Engineer: The target is 8-oxo-dGTP diphosphatase from Spirochaetales.

Target sequence: MSKVSIACIALLNGKILVAHRNPTGQMGGRWEFPGGKVEPGETDKEAVVREIKEEFGITVVYVGKKIAETSFIHNEEKVLLHAYRIYVPHDGIEKKYTLTEHTEYNWIPVEDVAKLNFVDSDLLLYPKVKSYILEELKK

Starting binder sequence: GEEEQEKIIKKLLPEVKKLLGKERFEEIYKDAKEKGLLNNVIGFTDLAVDYMNEREVQKFYSIVKNVEAQ

A model of the two together, with the target as the first chain:
Amino acid sequence: MSKVSIACIALLNGKILVAHRNPTGQMGGRWEFPGGKVEPGETDKEAVVREIKEEFGITVVYVGKKIAETSFIHNEEKVLLHAYRIYVPHDGIEKKYTLTEHTEYNWIPVEDVAKLNFVDSDLLLYPKVKSYILEELKK
Amino acid sequence: GEEEQEKIIKKLLPEVKKLLGKERFEEIYKDAKEKGLLNNVIGFTDLAVDYMNEREVQKFYSIVKNVEAQ
């Protein structure tokens, strides 16, 4: 049974949501797309809703389509990573989220991901995420 | 089942037309019909939002929630 993680791509006012990991652990102190592991008995989309509520205290408005996928090795095991477009409440730029798993978050232009010290597995998603977001900005 | 989802979509169609106008509505409807999604609320909504900007999606999803609650 393959382990699956999800990554969430939220877009508000031309910017995407990124979050800074706690400083402990091997990938500590790096930026990432919000997300987490899919739990037993849970679908990917259910995991998206749960993780965003747990990590930021918000209810996802709509879980969109899978826009990218990749895999990576964690503790000598292959993990599938599935990226979903998500829609969050419009007041997300004005509202201060309550963080449980991260030291801070930011809304940034998608191009600025390349300027951050980002988690390696999420960088594998980045070319497709960037392409997707740039097309969304033309709408 | 599929019959319940068809009823939901039938209620959504006039709301999509009102929200997006005739041209984008007809594109969505034609595309959804060709893909067999007019009896699949999740599939229809996934397709429809591809034709929408962020603000339109927010309004559309509120409409979907209201229709599903009826």

All structures and outcomes here come from computation, and none from experiment.

The first design makes two replacements in the binder, I42Q and Q58Y. How does it fare?

Analyst: It is predicted to bind better than the start and becomes the parent for the next design. In binder helix 4, Q58 rests against target V61 and H90 and hydrogen-bonds to the backbone of V88. Tyrosine keeps these contacts and adds packing against target L12, Y87 and V88, a largely nonpolar patch that plausibly suits a ring. In helix 3, position 42 goes from grazing target Y62 to grazing target K45. Since the replacements come together, neither can take the credit alone.

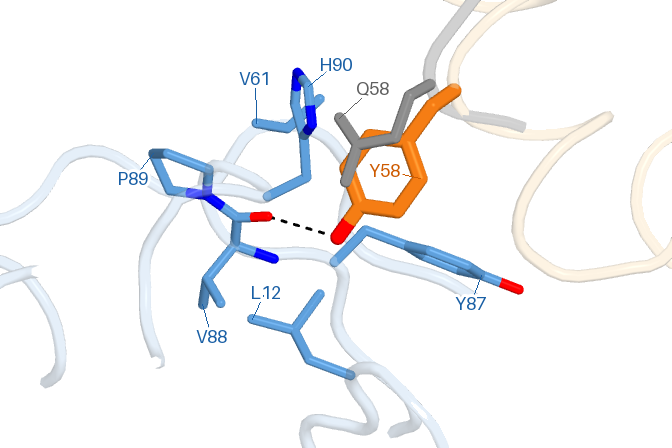
Q58Y is shown with the old side chain in gray, the new one in orange, and target L12, V61, Y87, V88 and H90 in blue. Dashes in these pictures mark polar contacts in a single prediction; the text counts only contacts that most of the models share.

Engineer: What does Y61L do in binder helix 4?

Analyst: It is predicted to strengthen binding greatly, and it is carried forward. The tyrosine lies against target V61 and Y62 and hydrogen-bonds to the V61 backbone. Leucine gives up that bond but touches both residues and also reaches target Y87, which suggests that a compact, branched hydrophobe fits better here. Elsewhere, binder Q42 gains contacts with target K45, Y62 and V63, while binder V49 and Y58 lose some packing.

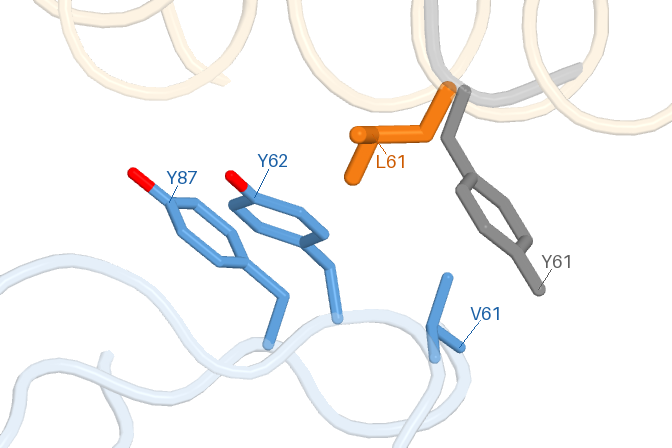
Y61L is shown with target V61, Y62 and Y87.

Engineer: And L61R at the same position?

Analyst: The calculation disfavors it, so leucine stays. Arginine keeps contact with target Y62 but loses V61 and Y87, and binder Q42 gives up the contacts it has just gained. A charged, flexible side chain probably makes a poor partner for this hydrophobic patch.

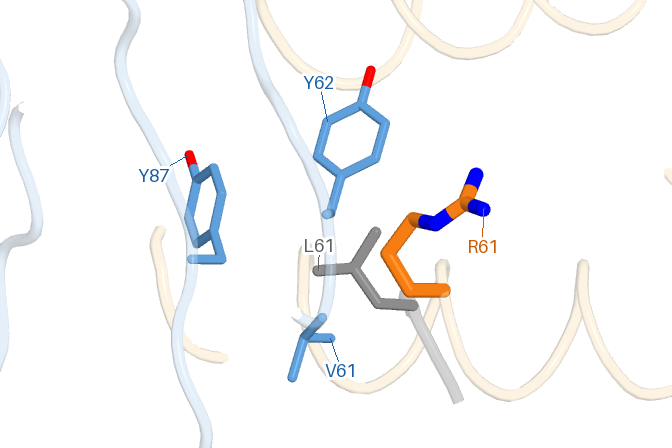
L61R is shown with target V61, Y62 and Y87.

Engineer: How about V49I in binder helix 3?

Analyst: By the model, this design is more likely to bind, and it becomes the parent. Both residues make a backbone hydrogen bond with target K139, but isoleucine also reaches the rings of target Y62 and Y87. Its extra carbon seems to fill space that valine leaves open.

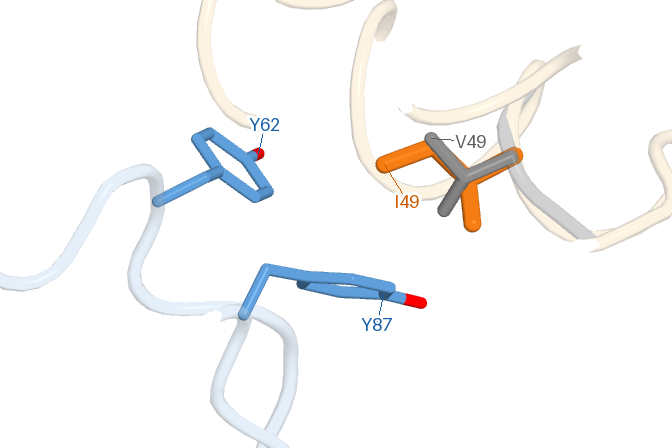
V49I is shown with target Y62 and Y87.

Engineer: What happens with M52Q, in the loop between those binder helices?

Analyst: Predicted binding is about the same, and the parent keeps methionine. Either side chain only brushes target K139, which may be why the change in polarity matters little. Binder Y58 picks up packing against target V88 without evident benefit.

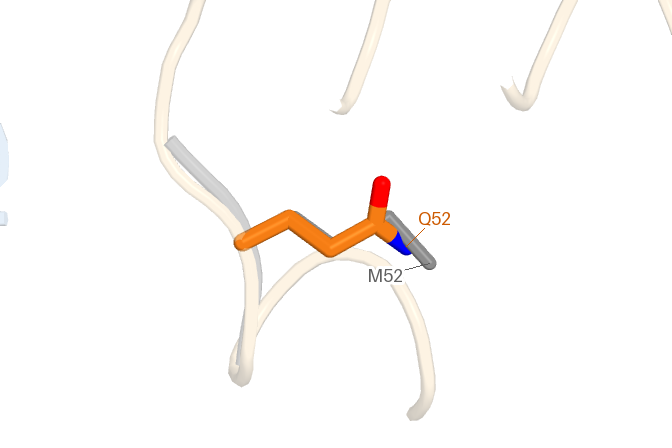
M52Q is shown with no target residue close enough to be drawn.

Engineer: Back in helix 3, what about I49Q?

Analyst: It is predicted to weaken binding and is not kept. Glutamine still meets target Y62 and Y87 and retains the backbone bond with K139, so the contacts alone do not explain the loss. One possibility is that a polar amide pays a price for shedding water beside those rings.

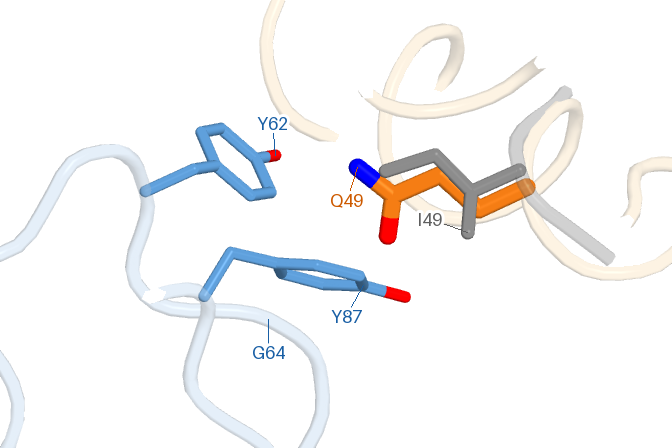
I49Q is shown with target Y62, G64 and Y87.

Engineer: How does T45I, a turn earlier in that helix, compare with the parent?

Analyst: The calculation has no real preference, so threonine stays. Both side chains lean on target Y62. Binder Q42 loses its packing against target Y62 and its bond to the V63 backbone, while binder Y58 gains packing against target V88. These shifts may be minor or may offset each other.

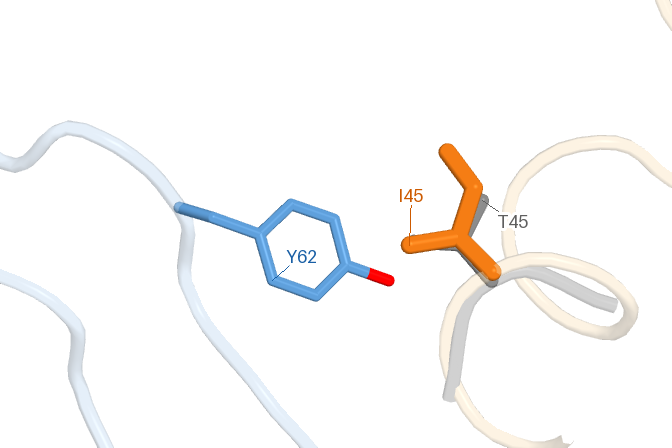
T45I is shown with target Y62.

Engineer: And the neighboring replacement, D46I?

Analyst: That design is predicted to bind far worse and is set aside. Binder D46 hydrogen-bonds to target Y62 and lies against K65. Isoleucine touches both but cannot make the side-chain bond, and it removes a negative charge next to the lysine. Binder Q42 also loses hydrogen bonds to target Y62 and V63, so the cost may reflect a wider polar network coming apart.

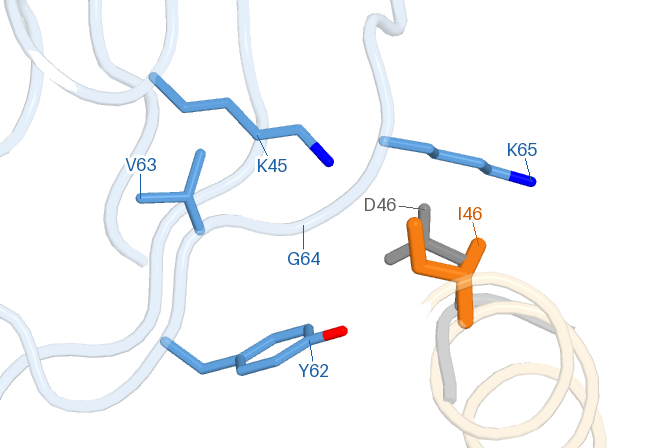
D46I is shown with target K45, Y62, V63 and K65.

Engineer: What if T45I and D46Q are made together?

Analyst: The pair is disfavored by the calculation, and the parent stands. Binder position 45 stays against target Y62. Glutamine at 46 remains beside target K65 and bonds to its backbone, but the hydrogen bond to Y62 is gone, and binder Q42 loses its hold on that tyrosine too. Because T45I alone makes little difference, D46Q is the likelier cause. Being polar is apparently not enough at 46.

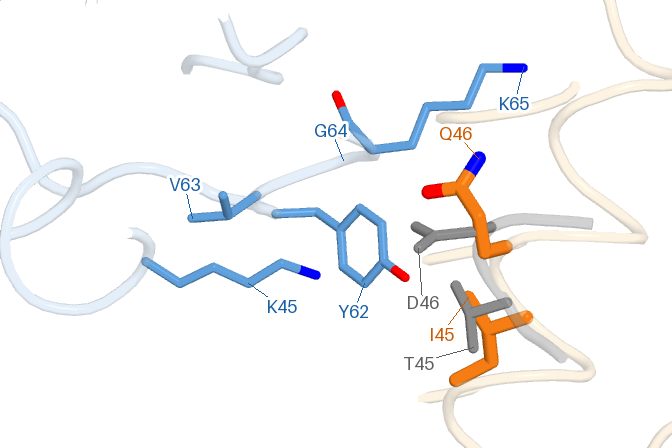
D46Q and T45I are shown with target K45, Y62, V63 and K65.

Engineer: What comes of V57T in binder helix 4?

Analyst: The calculation favors it, and it joins the parent. Valine and threonine are similar in shape and both sit against target Y87, so the contacts offer no explanation. The hydroxyl might suit a partly exposed position, but that is conjecture.

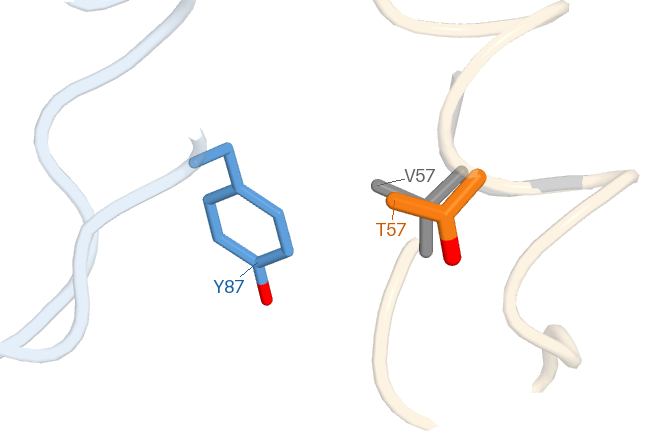
V57T is shown with target Y87.

Engineer: What about the reverse exchange in helix 3, T45V?

Analyst: It leaves predicted binding essentially unchanged and is not adopted. Valine rests on target Y62 as threonine does. Together with the isoleucine result, this suggests that a beta-branched side chain serves here with or without a hydroxyl.

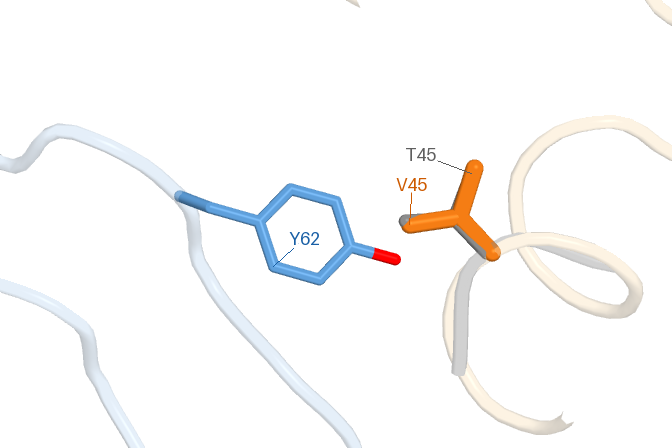
T45V is shown with target Y62.

Engineer: How does the binder take I49H?

Analyst: It is far less likely to bind, by the model, so isoleucine remains. Histidine keeps the backbone bond with target K139 and adds a hydrogen bond to Y87, but loses the packing against both target tyrosines, Y62 and Y87. Even a new salt bridge from binder D50 to target K139 does not compensate. As with glutamine, a polar group seems a poor substitute for aliphatic bulk here.

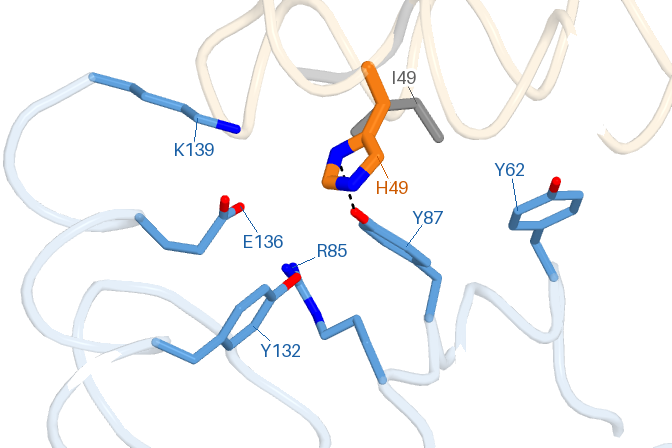
I49H is shown with target residues including Y62, Y87 and K139.

Engineer: What about Y58V together with L61M in helix 4?

Analyst: The pair is predicted to weaken binding sharply, and neither is kept. Binder Y58 spreads over target L12, Y87, V88 and H90 and bonds to the V88 backbone, whereas valine scarcely reaches V88. Methionine at 61 retains target V61 and Y62 but loses Y87, and binder Q42 lets go of target Y62. Lost packing is a plausible cause, though the share of each replacement is unknown.

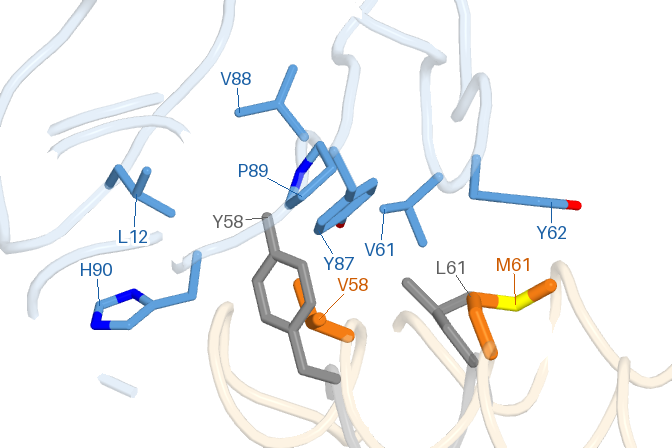
Y58V and L61M are shown with target L12, V61, Y62, Y87, V88 and H90.

Engineer: And D46V in helix 3?

Analyst: The calculation strongly disfavors it, so aspartate stays. Like isoleucine, valine touches target Y62 and K65 without bonding to the tyrosine, and binder Q42 again loses bonds to target Y62 and V63. All the variants at 46 are consistent with a preference for a carboxylate that accepts a hydrogen bond near the lysine.

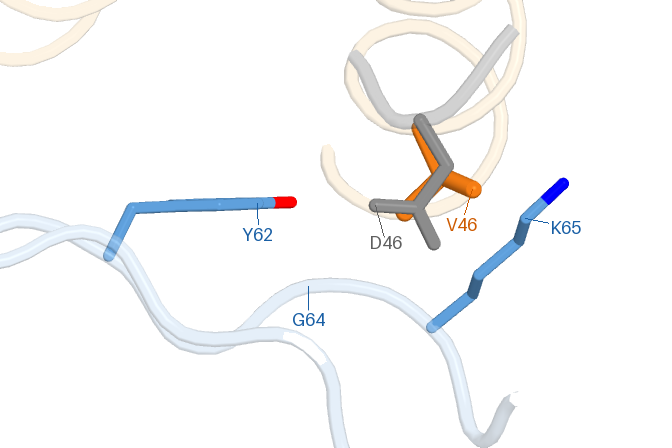
D46V is shown with target Y62, G64 and K65.

Engineer: What does N53Y do in the binder's loop?

Analyst: This design is predicted to bind worse and is dropped. Asparagine and tyrosine both lie against target K139, so the ring finds no new partner, while binder E54 loses its packing against target L12. The bulkier residue may disturb the way the loop leads into helix 4.

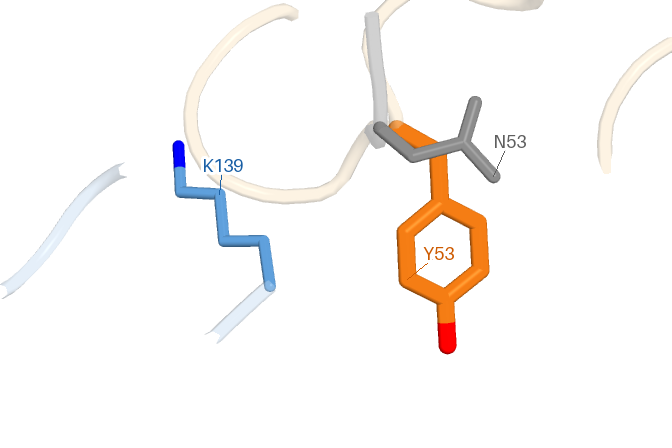
N53Y is shown with target K139.

Engineer: How about L61P in helix 4?

Analyst: By the model, binding becomes much less likely, and leucine is retained. Leucine covers target V61, Y62 and Y87, but the proline design cannot be placed reliably on the target, so its contacts are unknown. Proline lacks the backbone NH used in helical hydrogen bonding and may distort the helix.

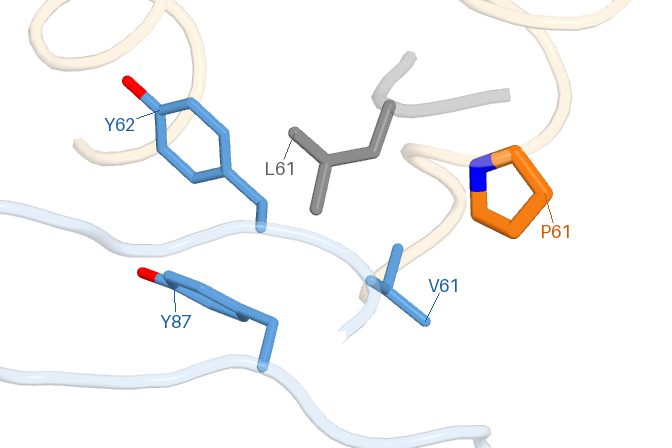
L61P is laid onto the parent's pose, with target V61, Y62 and Y87.

Engineer: What is the effect of E54K, at the start of that helix?

Analyst: It is predicted to weaken binding, so glutamate stays. Binder E54 sits against target L12 and H90 and hydrogen-bonds to H90 and the N13 backbone. Lysine only skims N13, probably because its amine cannot accept hydrogen bonds as a carboxylate does. Binder Y58 also loses target L12, and a new salt bridge between binder D50 and target K139 does not make up the difference.

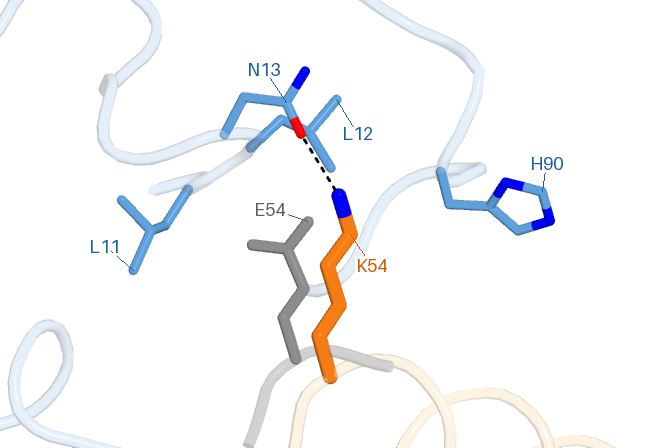
E54K is shown with target L11, L12, N13 and H90.

Engineer: Which design comes out best overall?

Analyst: The one carrying I42Q, V49I, V57T, Q58Y and Y61L. It is predicted to bind far better than the start, and its interface is modelled with confidence.

Its sequence: GEEEQEKIIKKLLPEVKKLLGKERFEEIYKDAKEKGLLNNVQGFTDLAIDYMNERETYKFLSIVKNVEAQ

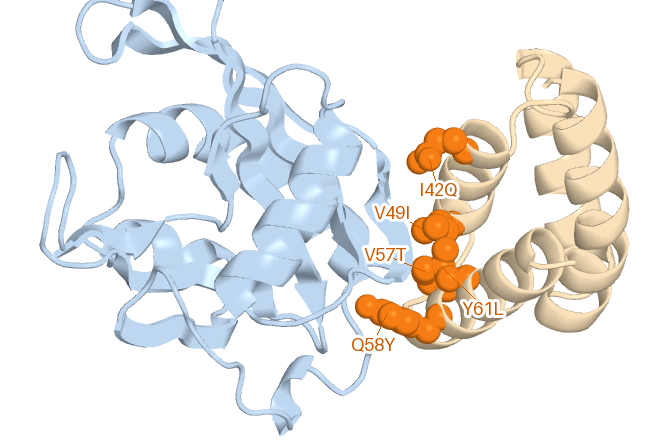
The whole final complex is shown with the target in pale blue, the binder in pale orange and the side chains that differ from the start as orange spheres.

Engineer: What does this target want from a binder?

Analyst: The predictions favor branched aliphatic side chains against target Y62 and Y87, namely isoleucine at binder position 49 and leucine at 61. Beside them, threonine is preferred to valine at 57. Tyrosine at 58 covers target L12, Y87, V88 and H90, and glutamine at 42 bonds to target Y62 and V63, although neither is assessed alone.

Around that core, the predictions favor acidic hydrogen-bond acceptors: binder D46 by target Y62 and K65, and binder E54 by target N13 and H90. Binder D50 forms a modelled salt bridge with target K65 but is never varied. Binder position 45 tolerates valine or isoleucine, and 52 tolerates glutamine.

The calculation argues against polar side chains at binder position 49, tyrosine, arginine or proline at 61, tyrosine at 53, and valine at 58 paired with methionine at 61. It also disfavors reversing the charge at 54 and giving up the aspartate at 46, especially for a hydrophobic residue.